Designing a minibinder against a DUF2628 protein

The target is a DUF2628 domain-containing protein from Alphaproteobacteria, or possibly one domain of it. Its site combines a helical surface with neighbouring strands and loops.

Target sequence: MLTYCILRKKNDKNDLKILETGFSLSAFIFGPIWGVFKRLWLFSIIGFSLFFFSKLIYKETNLFYIFYLFSSISSFFWGFFARDLLILKLIENNFYPVKHINATSKENAIVQFLSEERNE

Starting binder, 67 residues: LKEFFKEFFEKFFKKRNHFFQLYAYLYYILKEAKDEKSKIKAFKIFFKYFLSGNMPNFDEFKKEVDQ

Folding the sequences together gives this model.
């Protein structure tokens, strides 16, 4: 069972987007690479930059645990926030969140939303 | 025990989800707000729902902000 965020375009009420919310194991594992596939370009550039910067710090200080610490924090950050960053990206593109629906699949979330809207 | 940590993580992720669901509403209203009064009201309503554990629809949230 997942929670889905239903977003509607401000200028076109027929344009609906349904996005998952919550922790993403795939984003946790893949980090900035996941961001590239989801077109989160800015955050992916920041993630890659932080990775390379931590490598430079390790090279200069030879403190290997700093690299692992930053890598662990980055992985958690991506897993914890990545799906919600996609939602915020849509909000910047003139979508607004309508409601959140708990459903077993994206299709079931769409059906439930349309059913609830029809009864309003 | 393993059941204790499982229960703790389930509660933590439920609270995390509640926070970000409300934050999406807050983010949109802050983006569209034209004055500081509306922004301050939005934060107050956000924390009200977060602390109470209730989850409104966007129309309910915005209505309270506009009061």

The binder's first helix runs along the target's helical Phe80, Asp84, Leu88, Ile91 and Glu92, and reaches the strand carrying Pro97 and His100. Binder Phe58 meets that strand at Val98. All structures and effects on binding here are computed, not measured. Each candidate is built on the parent sequence, the best design so far.

The first candidate, with Arg16 to Lys, Ala24 to Thr and Glu32 to Asp, is a weaker predicted binder than its parent. Lys16 and Asp32 keep the salt bridges to target Asp84 and Lys10, and Thr24 adds contact with target Ile87 and Ile91. However, binder Phe13 and Phe20 lose aromatic contacts, so conserving charge may not conserve the fit.

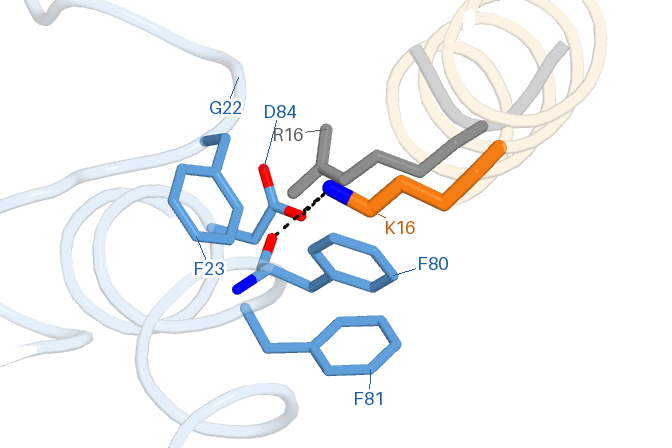
Arg16 to Lys near target Phe80, Phe81 and Asp84, with the old side chain gray, the new one orange and target residues blue. Only one of the repeated predictions is pictured each time, with dashes for its possible hydrogen bonds; the description keeps to bonds found in a majority of the models.

Phe13 to His is predicted to reduce affinity. Phenylalanine rests against target Phe23 and Phe80. Histidine keeps Phe80 but trades the Phe23 packing for a backbone hydrogen bond, and its smaller, more polar ring probably covers this hydrophobic patch less well.

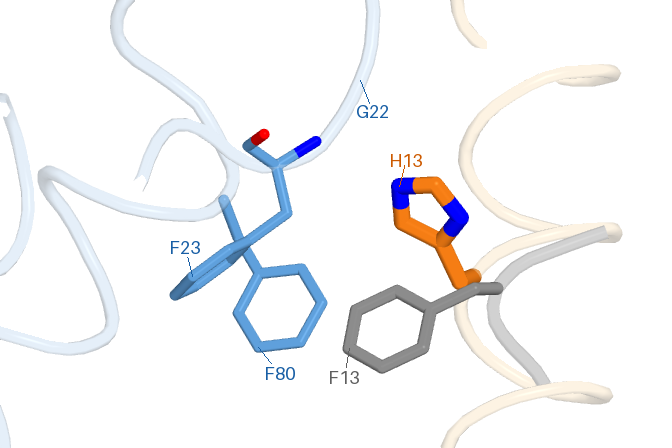
Phe13 to His beside target Gly22, Phe23 and Phe80.

With Tyr27 to Arg, Lys31 to Phe and Asn57 to Ser, expected binding is far looser. The complex cannot be modelled reliably, so the new contacts are unknown. The swaps remove a ring lying against target Leu88 and Ile91, along with side chains that engaged the target's Ile91 backbone and Lys99.

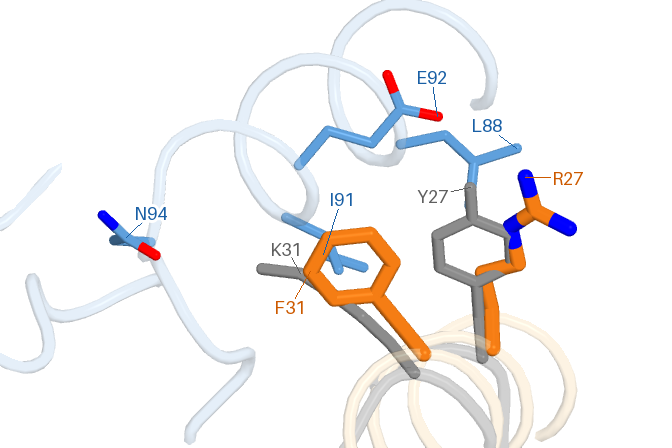
Tyr27 to Arg and Lys31 to Phe near target Leu88, Ile91, Glu92 and Asn94.

The candidate carrying Phe20 to His, Tyr23 to Ile and Asn57 to Phe is a much weaker predicted binder. Again its placement is uncertain. Binder Phe20 had covered target Phe80 and Phe81, and binder Tyr23 had covered Leu88. Losing that aromatic surface could matter, but the swaps cannot be separated.

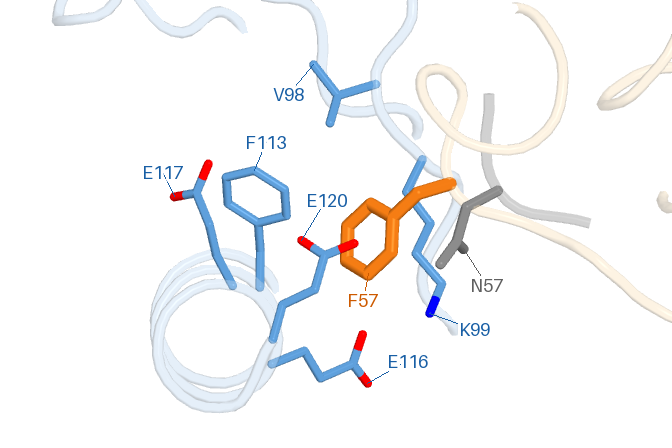
Asn57 to Phe near target Val98, Lys99 and Phe113.

Gln21 to Asn is predicted to enhance affinity, and this candidate becomes the parent sequence. Both amides touch target His100, while binder Phe20 slips off target Phe80. The shorter side chain may fit more comfortably, though the contacts do not explain the gain.

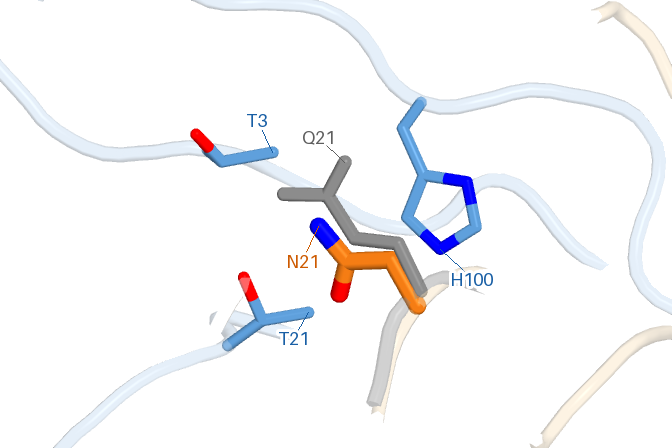
Gln21 to Asn among target Thr3, Thr21 and His100.

With Ala24 to His, modelled binding tightens, and the swap is carried forward. Alanine reached only target Pro97. Histidine also meets Ile87 and hydrogen-bonds to Asp84 and His100, linking the target's helix and strand. A ring with polar nitrogens seems well suited to this mixed surface.

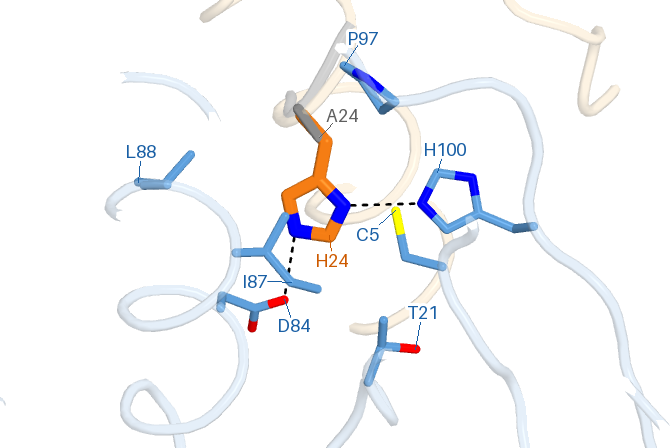
Ala24 to His among target Asp84, Ile87, Pro97 and His100.

Combining Tyr25 to Asp, Tyr27 to Phe and Met55 to Tyr gives a much weaker predicted binder. Asp25 only grazes target Pro97 and His100, where tyrosine made close contact, and binder Phe58 loses its backbone hydrogen bond to target Val98. Phe27 keeps its packing but not its hydrogen bond to target Glu92, and Tyr55 still meets target His100. I suspect the loosened hold on the strand.

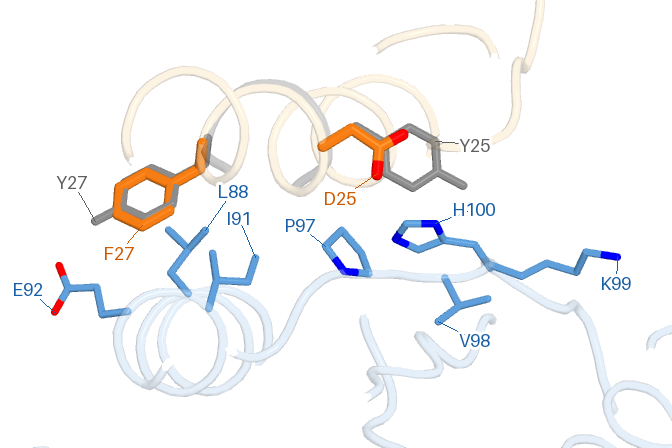
Tyr27 to Phe and Tyr25 to Asp near target Leu88, Glu92, Pro97 and His100.

Phe13 to Tyr is predicted to preserve affinity, and the parent stays. Tyrosine gains a hydrogen bond to the target's Phe23 backbone and, unlike histidine, keeps the packing against both Phe23 and Phe80. Binder Phe12 and Arg16 give up some contact, perhaps offsetting the new bond.

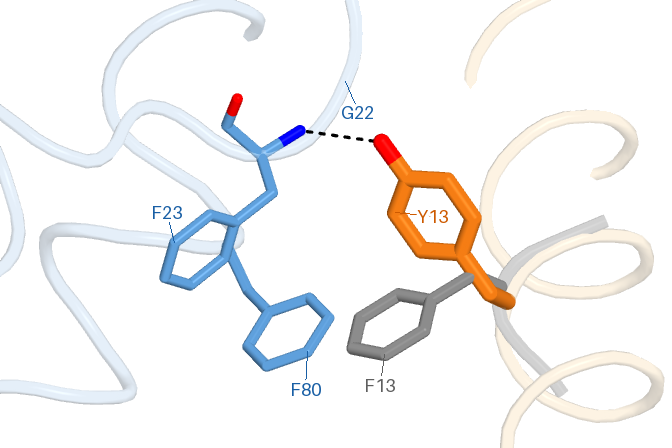
Phe13 to Tyr beside target Gly22, Phe23 and Phe80.

With Phe13 to His, Asn21 to Gln and Tyr27 to Leu, expected binding is far looser. His13 leaves target Phe80, and Leu27 only brushes target Leu88 and Ile91, losing Glu92 altogether. Gln21 still touches target His100. Both His13 and Gln21 fared worse in single comparisons, so leucine cannot take all the blame.

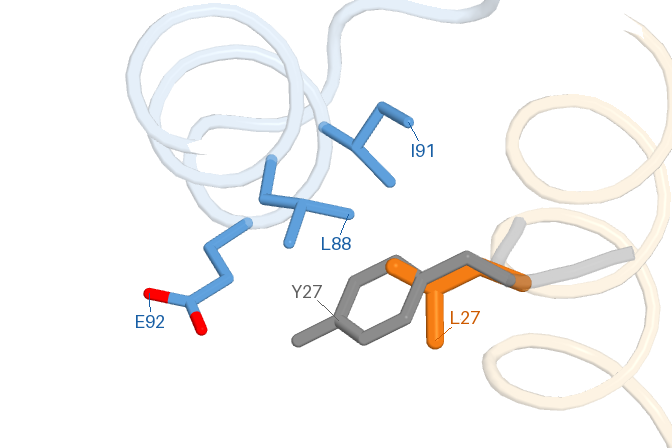
Tyr27 to Leu facing target Leu88, Ile91 and Glu92.

The candidate with Tyr27 to Lys, Lys31 to Arg and Glu32 to Leu is a weaker predicted binder. Lys27 and Arg31 both form salt bridges with target Glu92, but neither engages Ile91 as its predecessor did, and Leu32 abandons target Lys10. The new charge pairs apparently do not repay those losses.

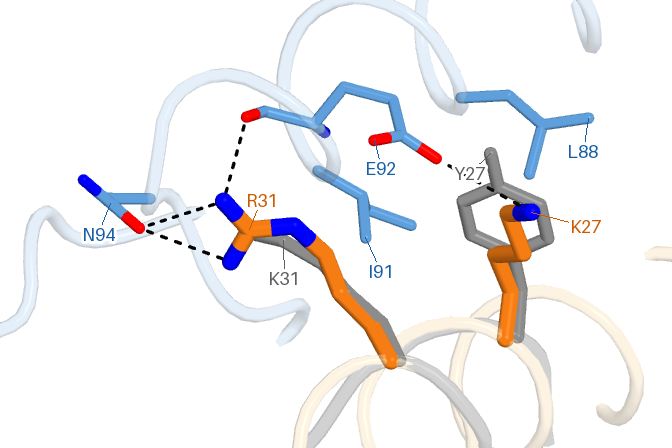
Tyr27 to Lys and Lys31 to Arg near target Leu88, Ile91, Glu92 and Asn94.

Phe12 to Trp is predicted to reduce affinity. Either ring lies against target Phe80, so the larger one finds no new partner, and the contacts leave the decline unexplained.

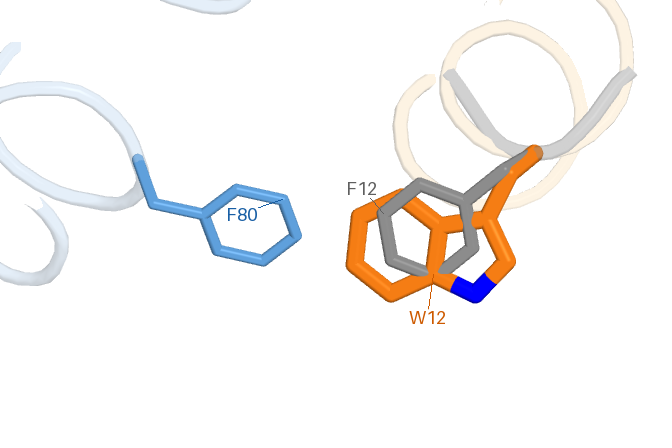
Phe12 to Trp beside target Phe80.

With Tyr28 to Phe, modelled binding is essentially unchanged, and the parent stays. The ring remains against target Ile91, Tyr96 and Pro97, exchanging Lys10 for Phe95. The hydroxyl seems dispensable on this largely hydrophobic surface.

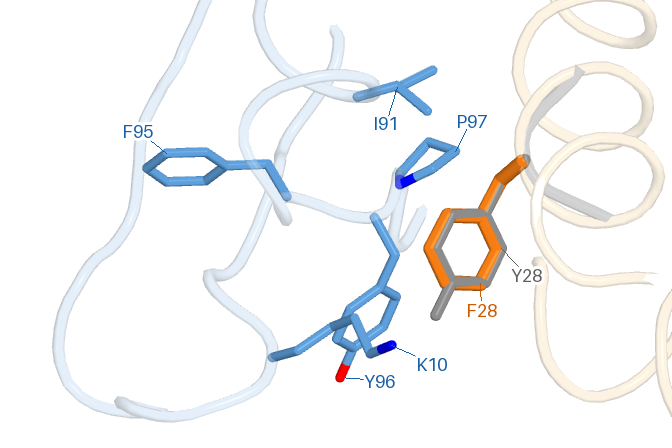
Tyr28 to Phe among target Lys10, Ile91, Phe95, Tyr96 and Pro97.

The candidate with Leu1 to Asp, Phe13 to Tyr and Phe43 to Lys is a stronger predicted binder and becomes the parent sequence. Tyr13 again bonds to the target's Phe23 backbone, and binder Lys31 settles against target Ile91 and Glu92. Positions 1 and 43 make no lasting target contact, before or after. Since Tyr13 alone made no difference, these new charges may help indirectly, singly or in combination.

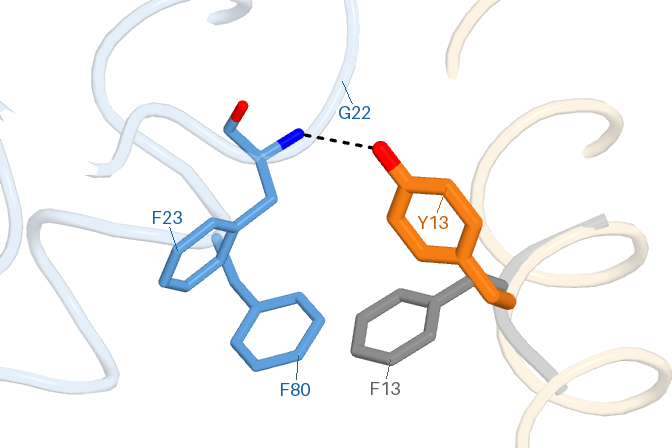
Phe13 to Tyr near target Gly22, Phe23 and Phe80.

Together, Asn17 to Thr, His24 to Phe and Tyr27 to Val are predicted to reduce affinity sharply. Phe24 reaches target Leu88 and Ile91 but cannot make histidine's hydrogen bonds to Asp84 and His100. Val27 retains only target Leu88, and Thr17 loses a faint contact with target Gly22. The losses at 24 and 27 are the likelier causes.

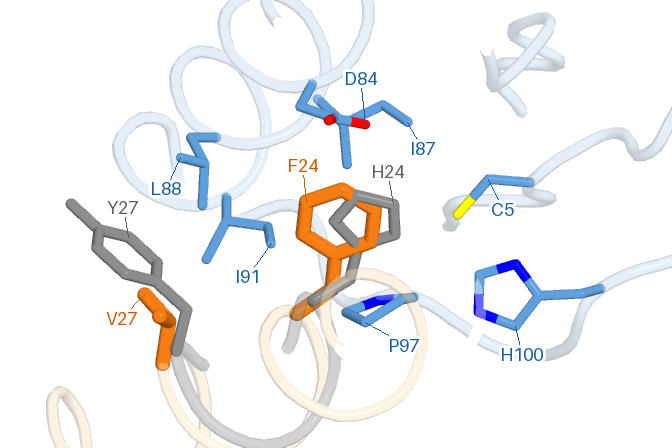
His24 to Phe and Tyr27 to Val near target Asp84, Leu88, Ile91 and His100.

With Tyr27 to Phe, Glu32 to Phe and Met55 to Asp, expected binding is about the same, and the parent stays. Phe27 preserves the packing against target Leu88, Ile91 and Glu92 without the hydrogen bond. Phe32 trades target Lys10 for Ile91, Asp55 leaves target His100, and binder Lys31 pairs with target Glu92. Compensation is possible, but the ring at 27 seems to matter more than its hydroxyl.

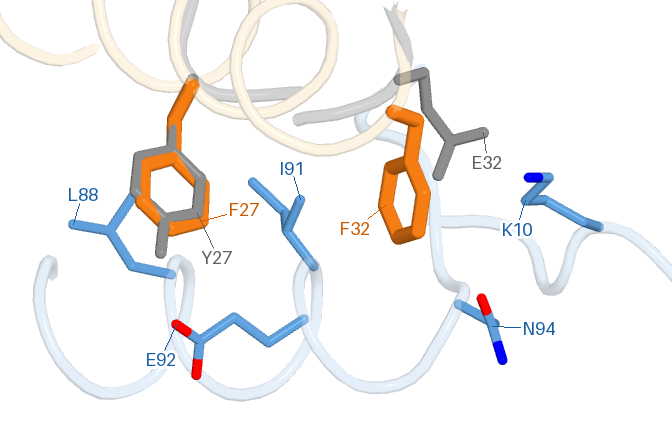
Tyr27 to Phe and Glu32 to Phe near target Lys10, Leu88, Ile91 and Glu92.

The Arg16 to Gln candidate is a weaker predicted binder. Glutamine keeps the hydrogen bond to the target's Phe80 backbone but loses the packing there and the salt bridge to Asp84. New hydrogen bonds from binder Asn17 to target Thr3 and Thr21 apparently cannot replace arginine's reach and charge.

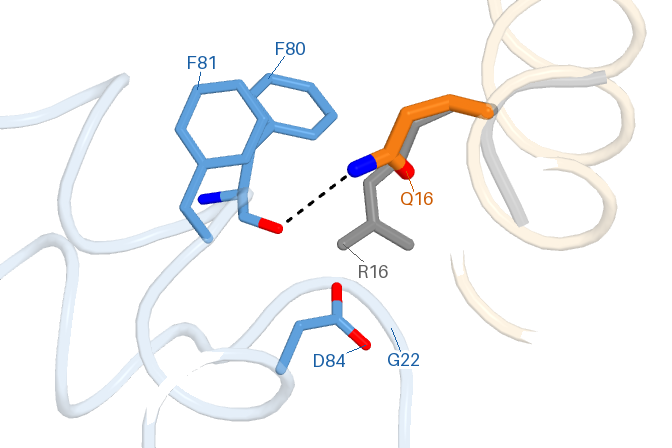
Arg16 to Gln near target Phe80, Phe81 and Asp84.

The best design carries Leu1 to Asp, Phe13 to Tyr, Gln21 to Asn, Ala24 to His and Phe43 to Lys. Its interface is confidently modelled, and its predicted binding is far better than at the start.

Final binder: DKEFFKEFFEKFYKKRNHFFNLYHYLYYILKEAKDEKSKIKAKKIFFKYFLSGNMPNFDEFKKEVDQ

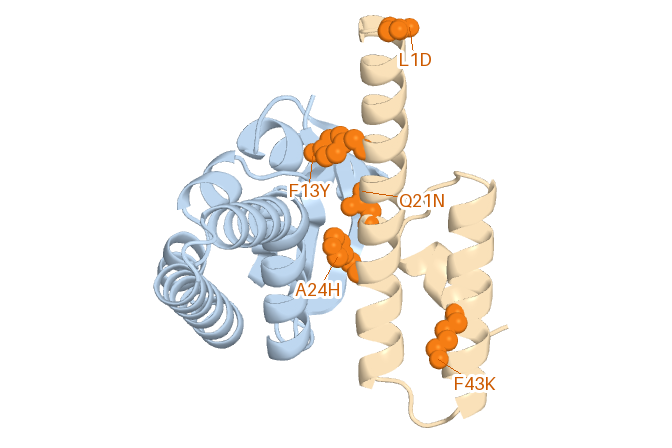
The final complex, with the target pale blue, the binder pale orange and side chains that differ from the start as orange spheres.

For this target, the predictions favor a helix of aromatic rings with well-placed polar groups. Single swaps support Phe or Tyr at binder position 13 against target Phe23 and Phe80, Arg16 against target Asp84, Asn21 beside target His100, His24 between target Asp84 and His100, and Phe or Tyr at 28 over target Pro97. They argue against Trp12, His13 and Gln16.

Less directly, combined swaps favor keeping binder Phe20, Tyr23 and Tyr25, an aromatic ring at 27 across target Leu88 and Ile91, and the backbone pairing of binder Phe58 with target Val98. Charges at binder positions 1 and 43 may help. Aliphatic or basic residues at 27 are best avoided, as every candidate carrying one is predicted to bind less well.